# Side-chain changes in a minibinder against the HigA antidote protein

An arginine beside a cluster of phenylalanines marks the binding site on the target, a HigA-family addiction module antidote protein from Pseudomonadota. A 94-residue minibinder meets this site with its first two helices and the loop between them. All structures and outcomes described here are computed, and none comes from a binding measurement.

Target sequence: MARSSDQTNGQNSGGVPPLRGRISRSSRSAPHPGAFLESRFLEPLGISQAELAQAIGVSRRRINELIVGKRSISTDTAIRLSRYFHTDPEFWLSLQMRWDIHQALENENAEEKIS

Starting binder sequence: NRAVKMRGVLAANAAMIFILKNDVSQDAVDLYDKAEPKLAEAFKEKDVKKMIAKMKKVMKDLMKEIVPVFEEQGIDEKDIQELRKKVEALVNAN

The two are predicted to dock like this:
Amino acid sequence: MARSSDQTNGQNSGGVPPLRGRISRSSRSAPHPGAFLESRFLEPLGISQAELAQAIGVSRRRINELIVGKRSISTDTAIRLSRYFHTDPEFWLSLQMRWDIHQALENENAEEKIS
Amino acid sequence: NRAVKMRGVLAANAAMIFILKNDVSQDAVDLYDKAEPKLAEAFKEKDVKKMIAKMKKVMKDLMKEIVPVFEEQGIDEKDIQELRKKVEALVNAN
């Protein structure tokens, strides 16, 4: 069973109050943090994963795992990214939190369909 | 050139961060998505002054279109003006 496009928010929301007004409405409005880092920082700036790893003092593997979605952004990584890119660490952590919430809601919707 | 591109990237990301933090409607995201490729085109400019001018135009046009969406959603005007100032400061050459 395909999970991607059939796991949209707000579908089959009978009985459970929808979170739409308080939480992101789609996966695009709450992107995976690694995808955000790649598409909005690395690609536009021409920064390779190896260059980023060296610049912020982490292993190349850690960066790759973040980019492909195998690793969550830790507080330590959020701080290192923020120093290099002049962002707030809270921003990176909020992206991770929003992503985690979306994943949990998608799992909850899938469990409701399994009965 | 990378330092100039960094300012443009930070300006665009300031707008997207604002959209995400305030749960702004899909209309704002769609407007942002229309501006993104124009900013990418600006980054291809090899003349630093021309790159800055193009970045300013892209971000000015985006803010002109997106601020009404923020206002319609009832977002605090003080927060909207802080975003405008941050975007302007980032895209202007020092």

## 1. Positions 9 and 13

The first variant has tyrosine in place of Val9 and aspartate in place of Asn13, both in binder helix 1. The valine rests against target Phe41, Pro44 and Leu45, and the asparagine against target Phe36 and Phe41. Predicted affinity is far lower than for the starting design. No reliable binding arrangement emerges; crowding by the ring or burial of the charge could be responsible.

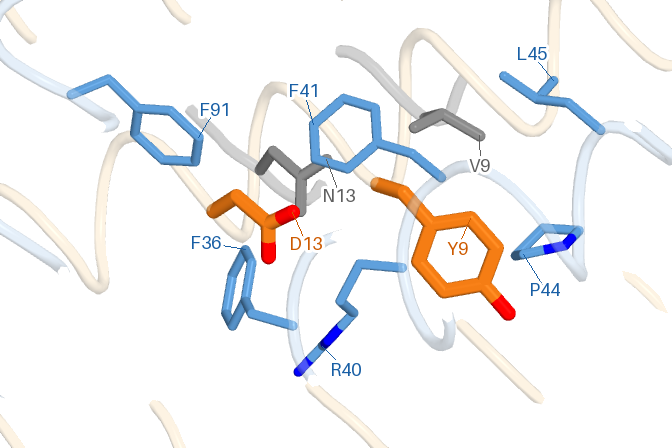
Tyrosine in place of Val9 and aspartate in place of Asn13 near target Phe36, Phe41, Pro44 and Leu45, with old side chains gray, new ones orange and target residues blue. These views use one predicted model apiece and draw its polar contacts as dashes; the text follows the consensus of the predictions, so the two can differ.

## 2. Position 36

Aspartate in place of Glu36 shortens a helix 2 side chain that forms a salt bridge with target Arg40. Predicted affinity is about the same. The shorter acid hardly reaches the arginine, which suggests that the bridge adds little.

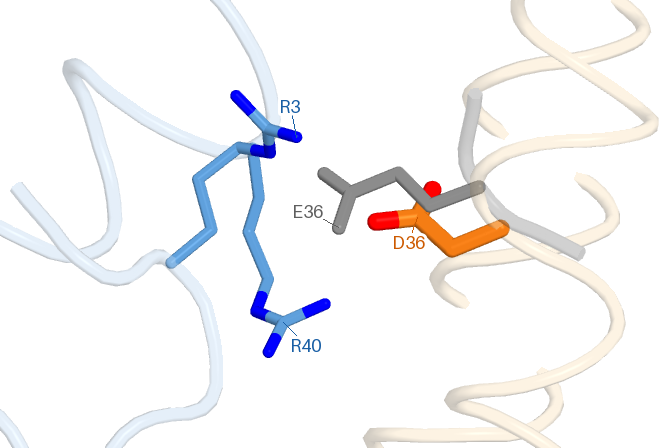
Aspartate in place of Glu36, with target Arg3 and Arg40.

## 3. Position 23

Leucine in place of Asp23 removes the binder loop's salt bridge with target Arg98. This leaves predicted affinity essentially unchanged. The leucine finds no lasting partner, and the binder shifts, trading some helix 1 contacts for others. This bridge also appears dispensable.

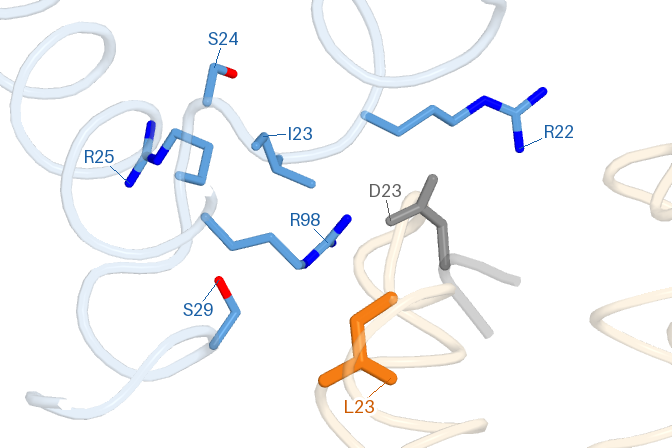
Leucine in place of Asp23, with target Arg22, Arg25 and Arg98.

## 4. Positions 13 and 23

Aspartate in place of Asn13 is paired with leucine in place of Asp23. The asparagine touches target Phe36 and Phe41, while the loop aspartate pairs with target Arg98. Predicted affinity is far lower, and the complex cannot be modelled with confidence. Since the leucine alone is tolerated, binder Asp13 is the likely cause: a carboxylate among aromatic rings gives up water with little compensation.

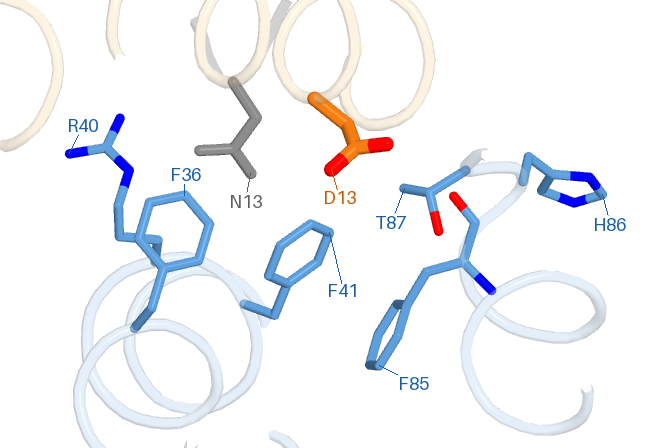
Aspartate in place of Asn13, overlaid on the earlier design's pose, with target Phe36, Phe41 and Phe85.

## 5. Position 13

Valine in place of Asn13 puts a small nonpolar group where the amide meets target Phe36 and Phe41. Predicted affinity holds steady. The valine lies against target Phe41 and Phe91, and in the shifted complex binder Leu20 loses its backbone hydrogen bond to target Arg98. The amide itself seems unnecessary.

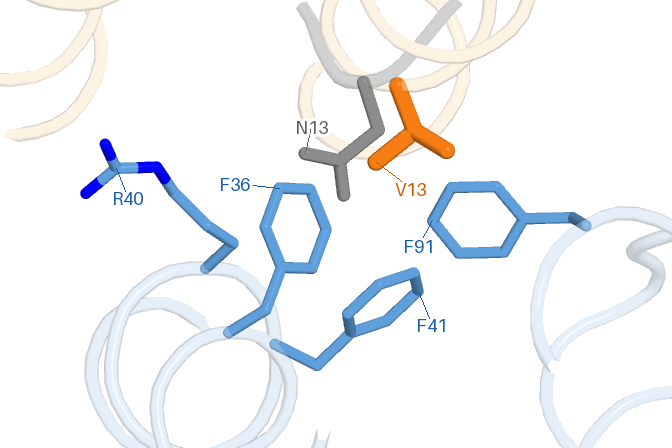
Valine in place of Asn13, with target Phe36, Phe41 and Phe91.

## 6. Positions 10 and 23

This variant carries tyrosine in place of Leu10, which grazes target Phe41, Phe85, His86 and Thr87, and threonine in place of Asp23, the partner of target Arg98. Predicted affinity is lower.

The tyrosine contacts target Phe85 and His86 and hydrogen-bonds to the latter's backbone, while the threonine only brushes Arg98. The binder moves, however: its Met6 leaves target Phe85, its Met16 leaves target Phe36, and its Tyr32 loses a hydrogen bond to target Arg40. Accommodating the ring may cost more than it returns, although neither change is tested alone.

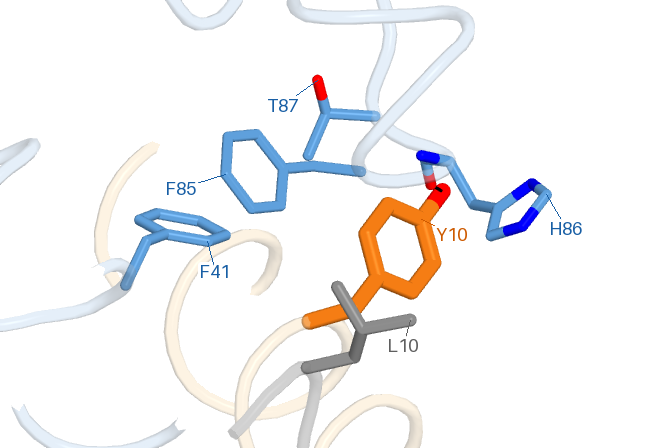
Tyrosine in place of Leu10, with target Phe41, Phe85, His86 and Thr87.

## 7. Position 21

Arginine in place of Lys21 alters a helix 1 residue that only skims target Arg98. There is no appreciable difference in predicted affinity. The arginine forms a salt bridge with target Glu90, perhaps one that gains little over the interactions both charges can make with water.

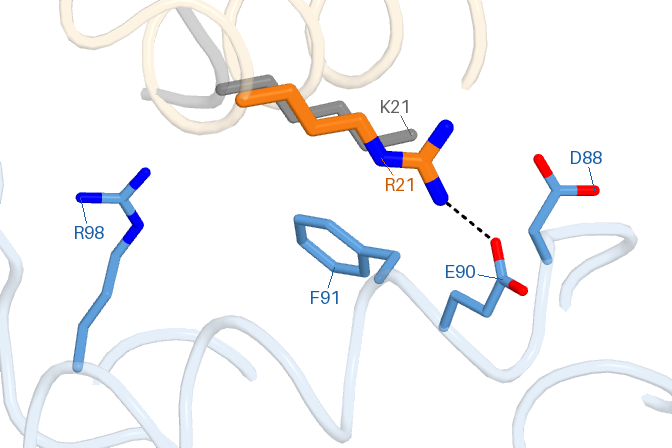
Arginine in place of Lys21, with target Asp88, Glu90 and Arg98.

## 8. Position 30

Glutamate in place of Asp30 lengthens a helix 2 acid that has no stable contact with the target. Predicted affinity stays level. Although the binder shifts, the glutamate also lacks a partner, which probably explains the result.

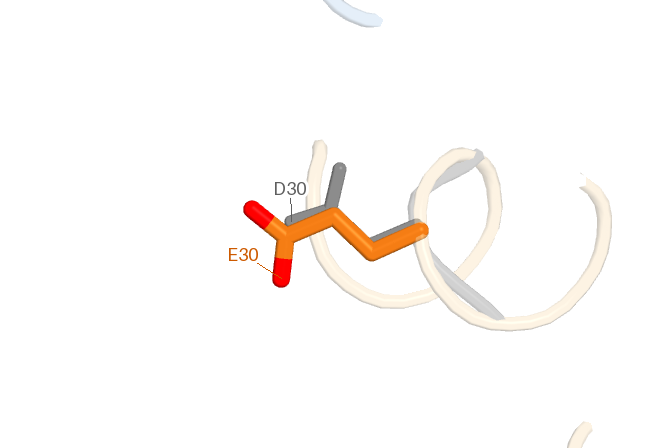
Glutamate in place of Asp30, with the old binder overlaid on the new pose and no target residue near enough to draw.

## 9. Position 20

Methionine in place of Leu20 changes a helix 1 residue whose backbone hydrogen-bonds to target Arg98. The variant matches the best design so far in predicted affinity. Methionine keeps the bond, as expected of a backbone interaction, and also leans against the arginine without evident benefit.

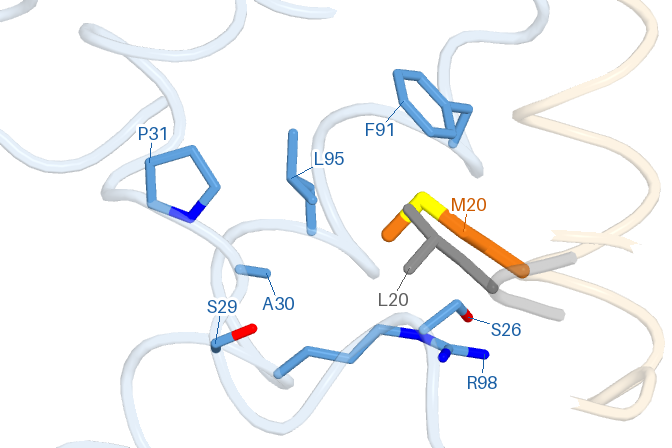
Methionine in place of Leu20, with target Phe91, Leu95 and Arg98.

## 10. Positions 16 and 26

Arginine in place of Met16 accompanies methionine in place of Gln26. The original residues touch target Phe36 and Arg28, respectively. Predicted affinity is much as before. The new arginine still lies against Phe36, despite the like charge of target Arg40 nearby, and the new methionine just grazes target Ser26. Arginine's hydrocarbon stem may stand in for the old methionine.

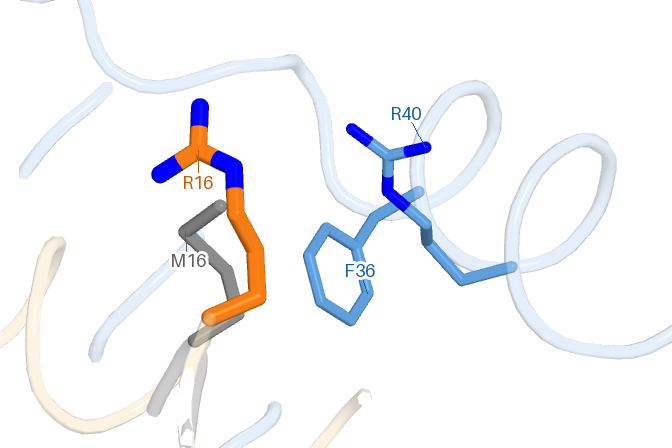
Arginine in place of Met16, with target Phe36 and Arg40.

## 11. Positions 2 and 9

Here the binder has isoleucine in place of Arg2 and aspartate in place of Val9. The arginine pairs with target Glu51 and hydrogen-bonds to the backbone of target Leu45 and Gly46; the valine sits on target Phe41, Pro44 and Leu45. The result is a far lower predicted affinity, with no dependable model of the complex. A charge on the valine's nonpolar patch is a plausible cause, though losing the arginine may contribute.

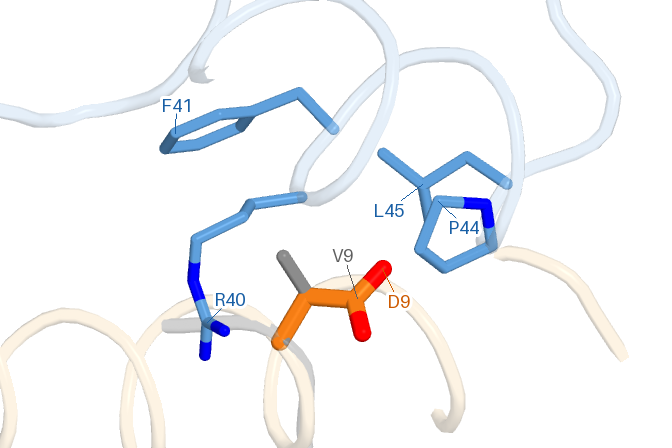
Aspartate in place of Val9, overlaid on the earlier design's pose, with target Phe41, Pro44 and Leu45.

## 12. Positions 2 and 26

Asparagine in place of Arg2 is combined with glutamate in place of Gln26. The arginine engages target Leu45, Gly46 and Glu51, and the glutamine touches target Arg28. Predicted affinity scarcely moves. The asparagine makes no lasting contact, while the glutamate forms a salt bridge with Arg28. Either the effects offset each other or binder Arg2 matters little, which would implicate the aspartate in variant 11.

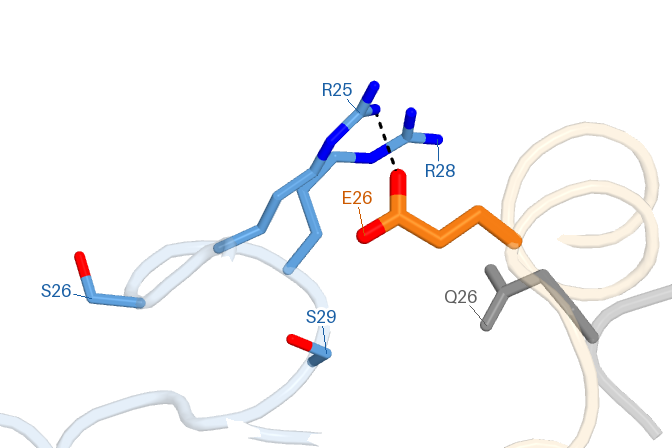
Glutamate in place of Gln26, with target Arg25, Ser26, Arg28 and Ser29.

## 13. Positions 4 and 13

Alanine in place of Val4, which has no regular target contact, comes with phenylalanine in place of Asn13, which meets target Phe36 and Phe41. Predicted affinity is lower, and the binder's placement becomes uncertain. The phenyl ring may be too large for this spot, though an effect of the alanine cannot be excluded.

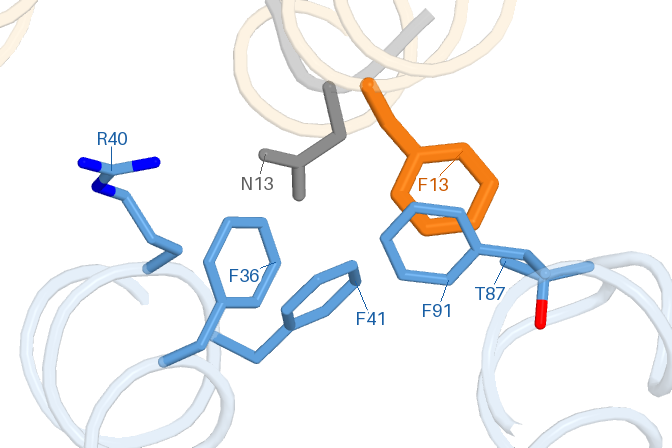
Phenylalanine in place of Asn13, with target Phe36, Phe41 and Phe91.

## 14. Position 13

Histidine in place of Asn13 brings a smaller, polar ring to the same contact with target Phe36 and Phe41. Predicted affinity is comparable to that of the starting design, still the best design so far. The histidine touches target Phe41, Thr87 and Phe91, suggesting that a mostly uncharged side chain of moderate size fits here.

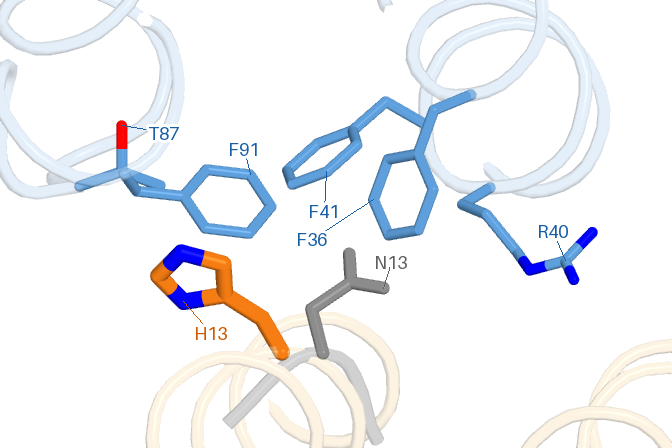
Histidine in place of Asn13, with target Phe41, Thr87 and Phe91.

## 15. Position 36

Phenylalanine in place of Glu36 exchanges the acid that pairs with target Arg40 for an aromatic ring. Predicted affinity is far higher, and this variant becomes the best design so far.

The ring lies against target Arg40 and Pro44, and binder Leu20 gains contacts with target Phe91, Leu95 and Arg98. An arginine offers a flat guanidinium group and a hydrocarbon stem as well as a charge, and proline rings pair well with aromatics. Covering these surfaces probably yields more than the salt bridge, whose loss makes little difference in variant 2.

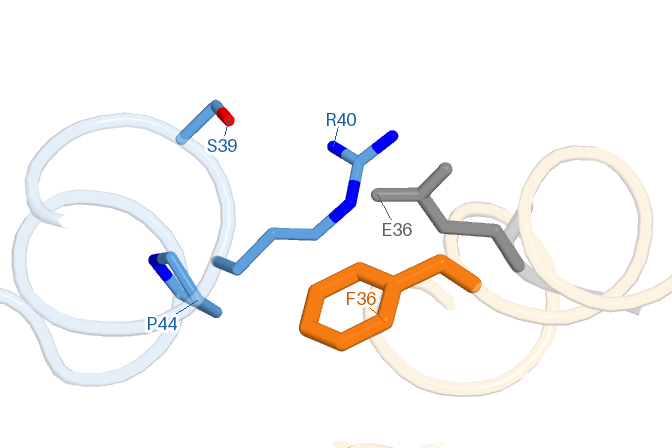
Phenylalanine in place of Glu36, with target Ser39, Arg40 and Pro44.

## 16. Positions 16 and 17

With binder Phe36 retained, this variant adds tyrosine in place of Met16 and alanine in place of Ile17. The methionine contacts the target's own Phe36, and the isoleucine target Phe91. Predicted affinity is higher, and both changes are kept.

Each new residue keeps its predecessor's partner. Binder Arg2 gains a contact with target Ile47 and binder Asn13 with target Phe91, while binder Leu20 leaves target Phe91 and Leu95. A larger ring beside a smaller neighbour may seat helix 1 better on the aromatic cluster, but the two contributions cannot be separated.

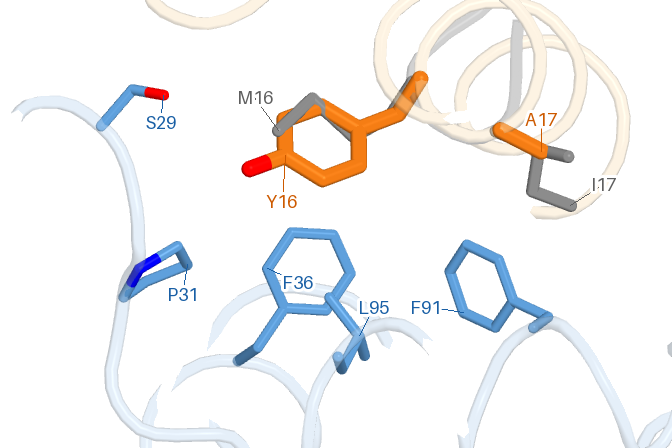
Tyrosine in place of Met16 and alanine in place of Ile17, with target Pro31, Phe36, Phe91 and Leu95.

## The final design and what the target favors

Variant 16 is the best overall. It carries Tyr16, Ala17 and Phe36, and its predicted affinity is far higher than that of the starting design, with a confidently modelled interface.

Final binder sequence: NRAVKMRGVLAANAAYAFILKNDVSQDAVDLYDKAFPKLAEAFKEKDVKKMIAKMKKVMKDLMKEIVPVFEEQGIDEKDIQELRKKVEALVNAN

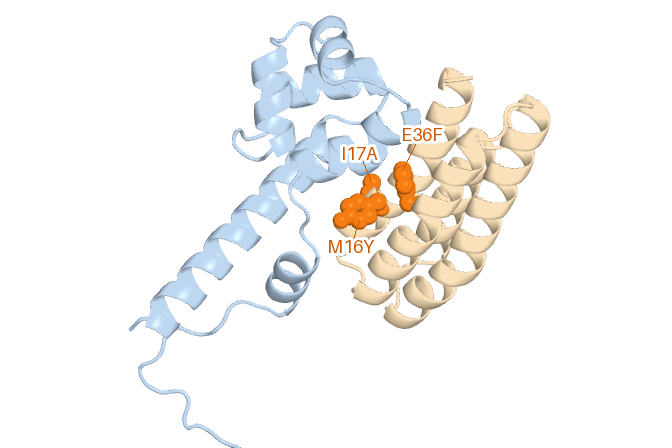
The whole final complex, with the target pale blue, the binder pale orange and side chains that differ from the start as orange spheres.

The predictions favor a largely nonpolar helix 1 face, with binder Met6, Val9, Asn13, Tyr16 and Ala17 covering target Phe36, Phe41, Leu45, Phe85 and Phe91. Binder position 9 appears suited to a compact hydrophobic residue, position 13 accepts asparagine, valine or histidine, and tyrosine and alanine are favored together at 16 and 17. On helix 2, the clearest gain comes from an aromatic ring at position 36 against target Arg40 and Pro44, flanked by binder Tyr32 and Phe43.

Salt bridges around this core seem to matter less, since adding or removing one generally leaves predicted affinity similar. The predictions argue most clearly against aspartate at binder position 13. On the weaker evidence of paired changes, they also disfavor phenylalanine there, aspartate or tyrosine at 9, and tyrosine at 10.